The binder covers a surface of strands and loops on a bacterial Activator of Hsp90 ATPase homolog 1-like protein, where aromatic and methionine side chains lie among acidic ones. It is a helical minibinder of 77 residues that meets this target with its first and third helices. All structures and binding effects here are computed rather than measured, and may be mistaken.

Target: MPLKLIENIKLLLSRDELCGEWSSDDWSGFMMIMGSWMRINPDGTGNYRSWGIGDEGCEHYDFTGEFEWERIGKDKISIHEKGADSPEVIQYRLAKVNGRTELTSLQPKMGTIRLEAFWNFAQIMFKQN

Starting binder: NRAEQLQQMLLFVLKMFAKAFNVSDDTYDEIMRLYERIVKNVKSADDMAVAYSEIFAAAQTGSTDKLIDELKKYANQ

In silico complex, binder last:
């Protein structure tokens, strides 16, 4: 068996459940559209875009960044954005809903339950294939 | 800098709400004053994410009264 094939099999077998491409559905309302996109790589890197555009050249935001990430628990990772002073610990949830894989930050509290977008995004992220 | 991004996203949502629903100048000024208090009072990125989510949900109802009520909740922390 070629060495490259063996290495590819090992990478496939060890690929983290978070690795891949993620995007939100576009949200529209209030004469604006918002969306987000992220890639999480097996080598511990990633990058993202989060954006919002108003009608008629109104206000907008467009955030891009690169990060390093590391798994630190079953449902926990550490994300360190390039240029940030320190990493952030993110507890997340994956769920299959209507045939799609959803990714969110999991921050439930008694009397304050939030279904948040993942990390710094406005929306729930969906696995892309 | 997640907290700053969430703050800018919140400001964007509030400005677009005010434009889309043609809120009065007085109401716009109140919304902006409440926003400034939220940014001053809400200390952590996690707390800002919660505030953003709840305020955005209130905005989605299309009710200026509900939006202002939710803004006040976080402005008075």
């Amino acid at each position: 068996m070629p060495l490259k094939l063996i290495e590819n099999i090992k990478l496939l077998l060890s690929r983290d459940e978070l690795c891949g491409e993620w995007s939100s559905d576009d949200w529209s309302g209030f004469m604006m559209i918002m969306g987000s996109w992220m890639r999480i790589n097996p080598d511990g890197t990633g990058n993202y875009r989060s954006w919002g555009i108003g009608d008629e050249g109104c206000e907008h935001y467009d955030f891009t960044g690169e990060f390093e990430w590391e798994r630190i628990g079953k449902d926990k990772i550490s994300i360190h954005e390039k240029g940030a002073d320190s990493p952030e610990v993110i507890q997340y949830r994956l769920a299959k809903v209507n045939g799609r894989t959803e990714l969110t930050s999991l921050q439930p509290k008694m009397g304050t339950i939030r279904l948040e977008a993942f990390w710094n995004f406005a929306q729930i992220m969906f696995k892309q294939n | 800098n997640r907290a700053e991004q969430l703050q800018q996203m919140l400001l964007f949502v509030l400005k677009m709400f005010a434009k889309a629903f043609n809120v009065s100048d007085d109401t716009y000024d109140e919304i902006m004053r409440l926003y400034e208090r939220i940014v001053k009072n809400v200390k952590s990125a996690d707390d800002m994410a919660v505030a953003y989510s709840e305020i955005f949900a209130a905005a989605q109802t299309g009710s200026t009264d509900k939006l202002i009520d939710e803004l006040k909740k976080y402005a008075n922390q």

Each mutant is made from, and compared with, the best binder so far, called the reference.

## Mutant 1

Problem: The replacements are R to Q at position 2, Q to M at 5, S to W at 53 and Y to H at 74. Binder R2 forms a salt bridge with target E88, and Q5 hydrogen-bonds to target Y48 and N120. Is this mutant predicted to bind more strongly?

Solution: No, it is predicted to bind much more weakly, with no reliable placement. Lost polar contacts or a bulky W53 could be responsible.

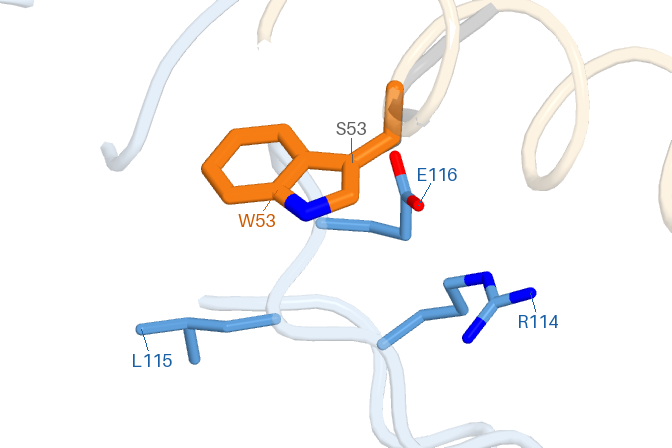
S to W at 53, overlaid on the reference pose near target L115 and E116, with the old side chain gray, the new orange and target residues blue. Throughout, dashed lines are the polar contacts of just the one model drawn; some don't hold up in repeat predictions, and the text doesn't count them.

## Mutant 2

Problem: Binder E54 pairs with target R114, and F56 rests on target W27, F30 and M34. Do V to T at position 50, S to A at 53, E to A at 54 and F to Y at 56 make the binder stickier?

Solution: No, it is modelled as less sticky. The salt bridge disappears and Y56 misses target F30; either loss may matter.

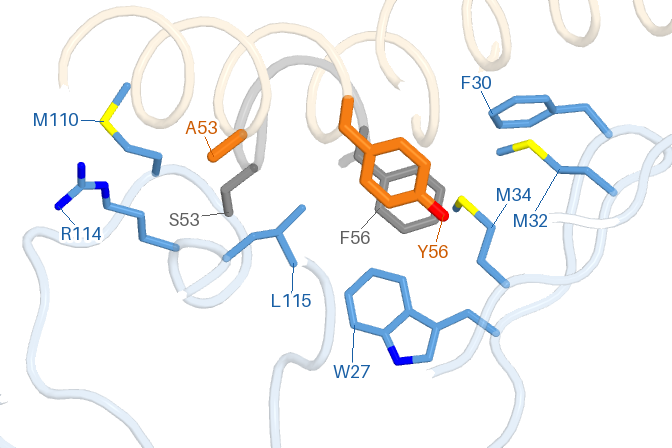
F to Y at 56 and S to A at 53, with target W27, F30, M34 and L115.

## Mutant 3

Problem: Binder S53 grazes target L115 and E116, and A59 meets target F30. Are S to N at position 53 and A to I at 59 a help, a hindrance or neither?

Solution: A predicted help, and this becomes the reference. N53 also brushes target A117, while I59 keeps target F30. The larger hydrophobic side chain may cover that ring better, though neither replacement is tested alone.

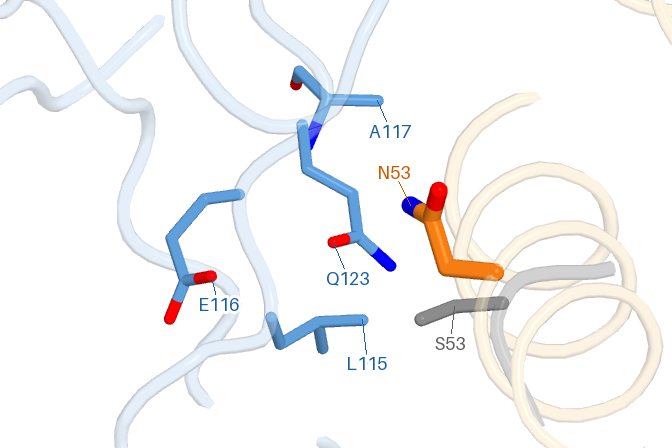
S to N at 53, with target L115, E116 and A117.

## Mutant 4

Problem: Binder M16 lies against target M31, M32, G54 and E59, while Y52 skims target M34. Is stronger binding expected from M to I at position 16 and Y to D at 52?

Solution: No, far weaker binding is expected, and no dependable pose emerges. Branched isoleucine may fit poorly, or aspartate may be costly beside a hydrophobic surface.

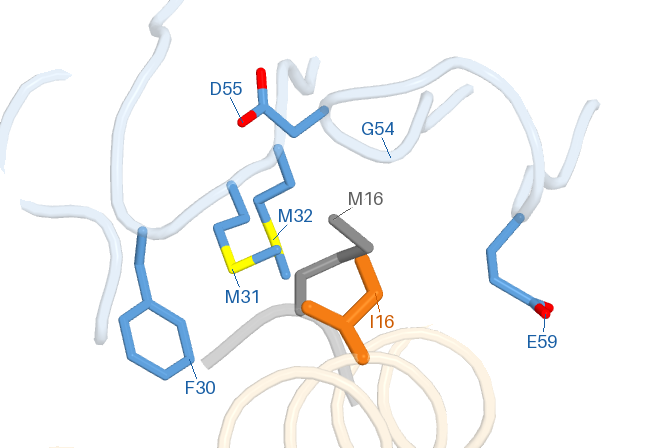
M to I at 16, with target M31, M32, G54 and E59.

## Mutant 5

Problem: Binder Q5 touches target Y48, F63 and N120, while S63 has no lasting contact. Do Q to K at position 5 and S to D at 63 make the binder stickier?

Solution: No, less sticky by prediction. K5 trades the hydrogen bond to target N120 for a salt bridge with target E81. These contacts do not reveal which replacement hurts.

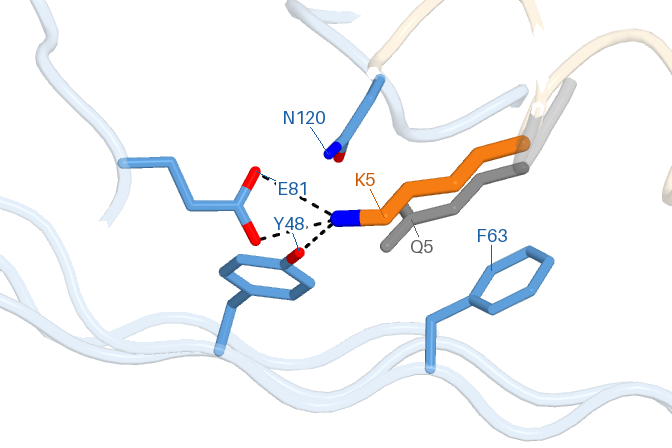
Q to K at 5, with target Y48, F63, E81 and N120.

## Mutant 6

Problem: Binder Q5 and L6 both touch target N120, and M16 lies against target M31 and M32. What is the verdict on Q to K at position 5, L to F at 6, M to N at 16 and K to E at 40?

Solution: A predicted help, and all four enter the reference. K5 again pairs with target E81, F6 adds target F121, and N16 hydrogen-bonds to the backbone of target D55 and E59. Binder K19 also engages that loop. An amide plausibly suits this exposed backbone, but the credit cannot be divided.

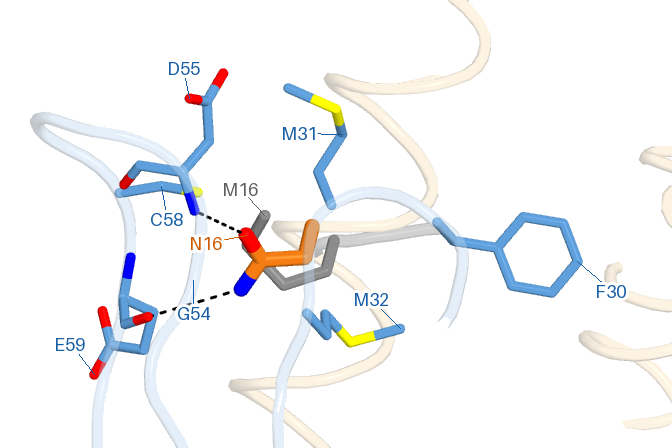
M to N at 16, with target M32, D55, C58 and E59.

## Mutant 7

Problem: Binder K5 holds target Y48, F63 and E81, N53 touches target L115, and E54 touches target I113. Do K to S at position 5, N to G at 53, E to R at 54 and A to E at 57 strengthen predicted binding?

Solution: No, predicted binding is far weaker. S5 retains only target F63. Serine is probably too short for the polar partners, and glycine may loosen the third helix.

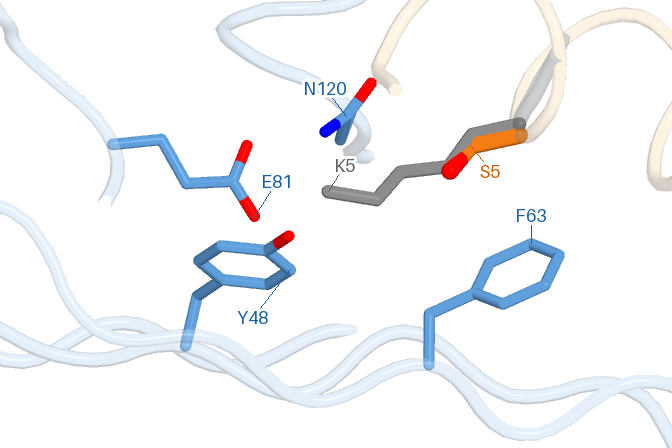
K to S at 5, with target Y48, F63 and E81.

## Mutant 8

Problem: Binder R2 and K19 pair with target E88 and D55 respectively, and F21 meets target F30. Do R to F at position 2, K to A at 19, F to I at 21 and E to I at 54 make the binder stickier?

Solution: No, it is modelled as about equally sticky, so the reference stays. Both salt bridges vanish, but binder F17 gains target F30 and A20 gains target M31, which may compensate.

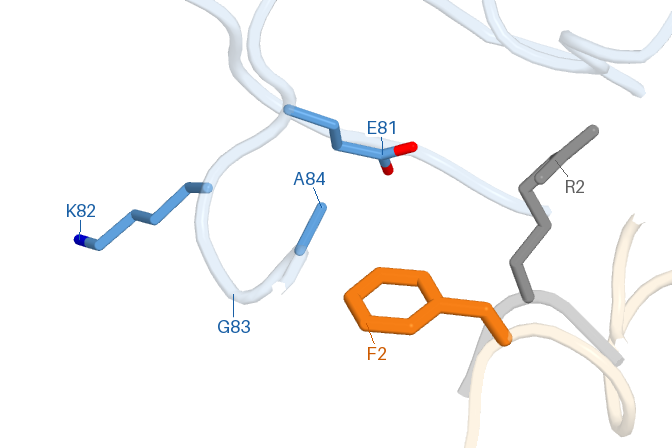
R to F at 2 near target E81, with the old binder overlaid on the new pose.

## Mutant 9

Problem: Binder R2, K5 and K19 pair with target E88, E81 and D55 respectively. Do R to L at position 2, K to R at 5, K to E at 19 and A to Y at 57 help or hinder?

Solution: They are a large predicted hindrance, and the pose shifts. R5 preserves the lysine's contacts, but the other two salt bridges go. Unlike the earlier alanine, E19 may be repelled by the target's acidic loop.

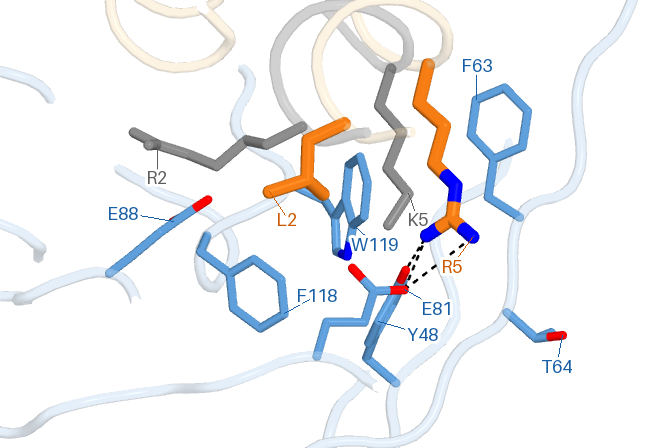
K to R at 5 and R to L at 2, with target Y48, E81 and E88.

## Mutant 10

Problem: Binder F56 and Q60 both lean on target W27. Are F to L at position 56 and Q to N at 60 predicted to strengthen binding?

Solution: No, computed binding is weaker. L56 still meets target W27 and M34, but N60 only grazes target W27 and F30. The smaller side chains probably cover this patch less well.

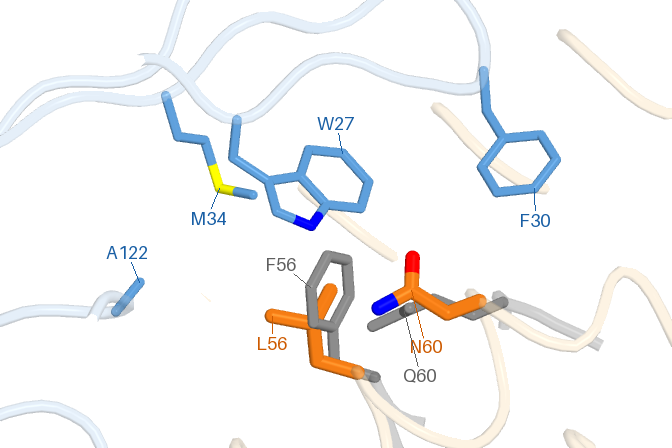
F to L at 56 and Q to N at 60, with target W27, F30 and M34.

## Mutant 11

Problem: Binder R2 pairs with target E88, while F56 and Q60 cover target W27. Do R to T at position 2, F to A at 56, A to F at 57 and Q to W at 60 make the binder stickier?

Solution: No, it is modelled as much less sticky. T2 hydrogen-bonds to target E88 and W60 meets target W27 and F30, but A56 and F57 make no stable contact. Losing the F56 ring is a plausible cause.

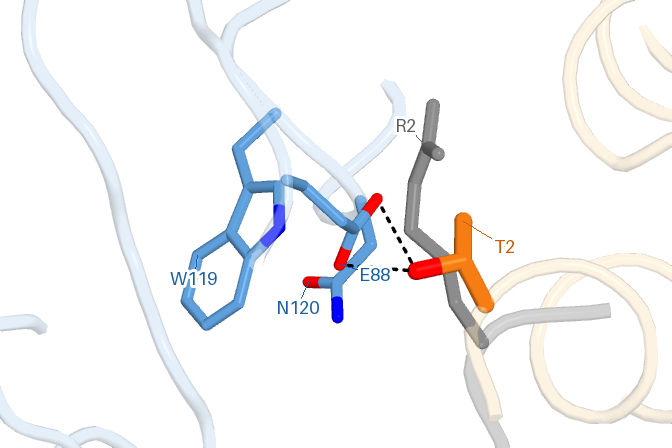
R to T at 2, with target E88, W119 and N120.

## Mutant 12

Problem: Binder M9 nestles against target Y61, F63 and A122, and E54 touches target I113. What is the verdict on M to S at position 9 and E to A at 54?

Solution: A large predicted hindrance. S9 keeps only target Y61, probably leaving a hydrophobic gap, and A54 loses contact.

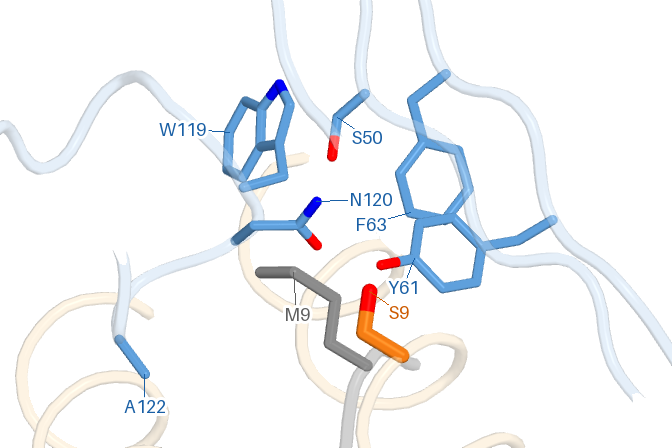
M to S at 9, with target Y61, F63 and A122.

## Mutant 13

Problem: Binder F6 rests on target N120 and F121, while E40 has no steady partner. Do F to L at position 6 and E to K at 40, both reversions, strengthen predicted binding?

Solution: No, predicted binding weakens. Neither restored residue holds the target, which suggests that the ring at 6 is useful, though position 40 could act indirectly.

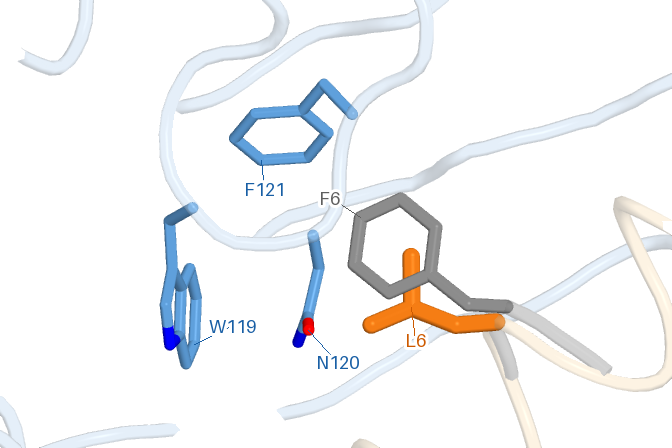
F to L at 6, with target W119, N120 and F121.

## Mutant 14

Problem: Binder F12 sits among target M32, M34, G52 to G54 and E59 to Y61, and binder E54 touches target I113. Do F to E at position 12 and E to I at 54 make the binder stickier?

Solution: No, far less sticky by prediction, with no trustworthy pose. Burying a carboxylate in this largely nonpolar pocket, near target E59, is probably costly.

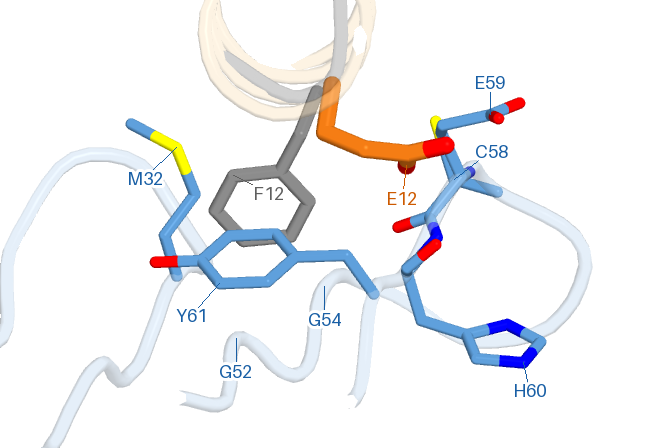
F to E at 12, overlaid on the reference pose among target M32, E59 and Y61.

## Mutant 15

Problem: Binder F21 touches target F30, while Y74 has no lasting contact. Are F to M at position 21 and Y to F at 74 a help, a hindrance or neither?

Solution: A predicted help, giving a new reference. M21 keeps target F30, and binder F17 now reaches it too. Flexible methionine may make room, or F74 may stabilize the fold.

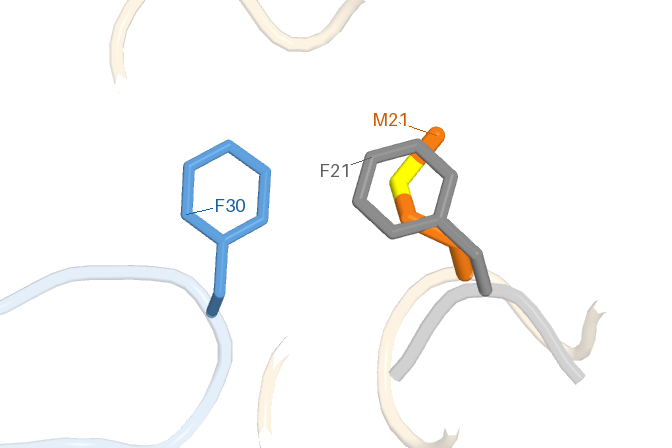
F to M at 21, with target F30.

## Mutant 16

Problem: Binder K19 engages target D55, E56 and C58, and D47 brushes target K109. Is stronger binding expected from K to N at position 19 and D to Y at 47?

Solution: No, predicted binding is comparable, and the reference stays. N19 hydrogen-bonds to target D55 and Y47 lies on target M110, perhaps offsetting the lost salt bridge.

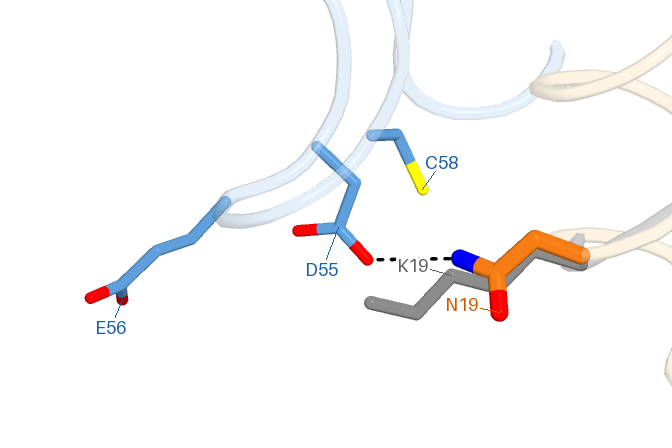
K to N at 19, with target D55, E56 and C58.

## What this target wants

The best design is mutant 15, predicted to bind far better than the start. It carries K5, F6, N16, M21, E40, N53, I59 and F74.

Final binder: NRAEKFQQMLLFVLKNFAKAMNVSDDTYDEIMRLYERIVENVKSADDMAVAYNEIFAAIQTGSTDKLIDELKKFANQ

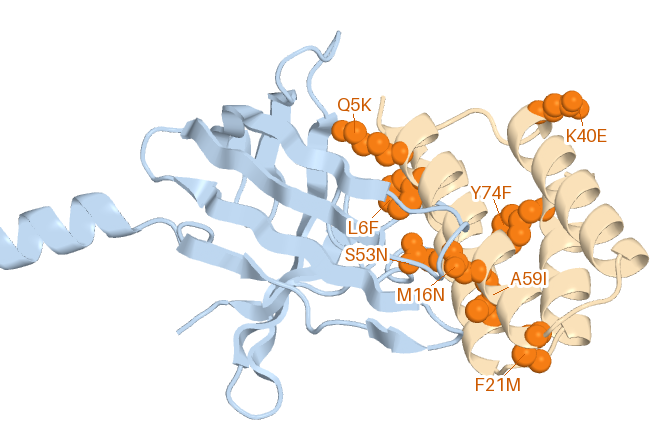
The final complex, with the target pale blue, the binder pale orange and side chains that differ from the start as orange spheres.

The predictions favor large hydrophobic side chains at the heart of the interface: binder F12 in the pocket by target M32 and Y61, M9 against target Y61 and F63, and F56 on target W27 and M34. Around these, they favor binder F6 by target N120, a cluster of F17, M21 and I59 on target F30, and a side chain at 60 long enough to cover target W27.

At the polar edges, they favor a long basic residue at binder position 5 for target Y48 and E81, and an amide at 16 for the backbone of target D55 and E59. The salt bridges of binder R2 and K19 appear more negotiable.

They disfavor mutants that shrink binder positions 5, 9 or 56, or put acids at 12, 19 or 52. Because every mutant combines replacements, each preference remains an inference.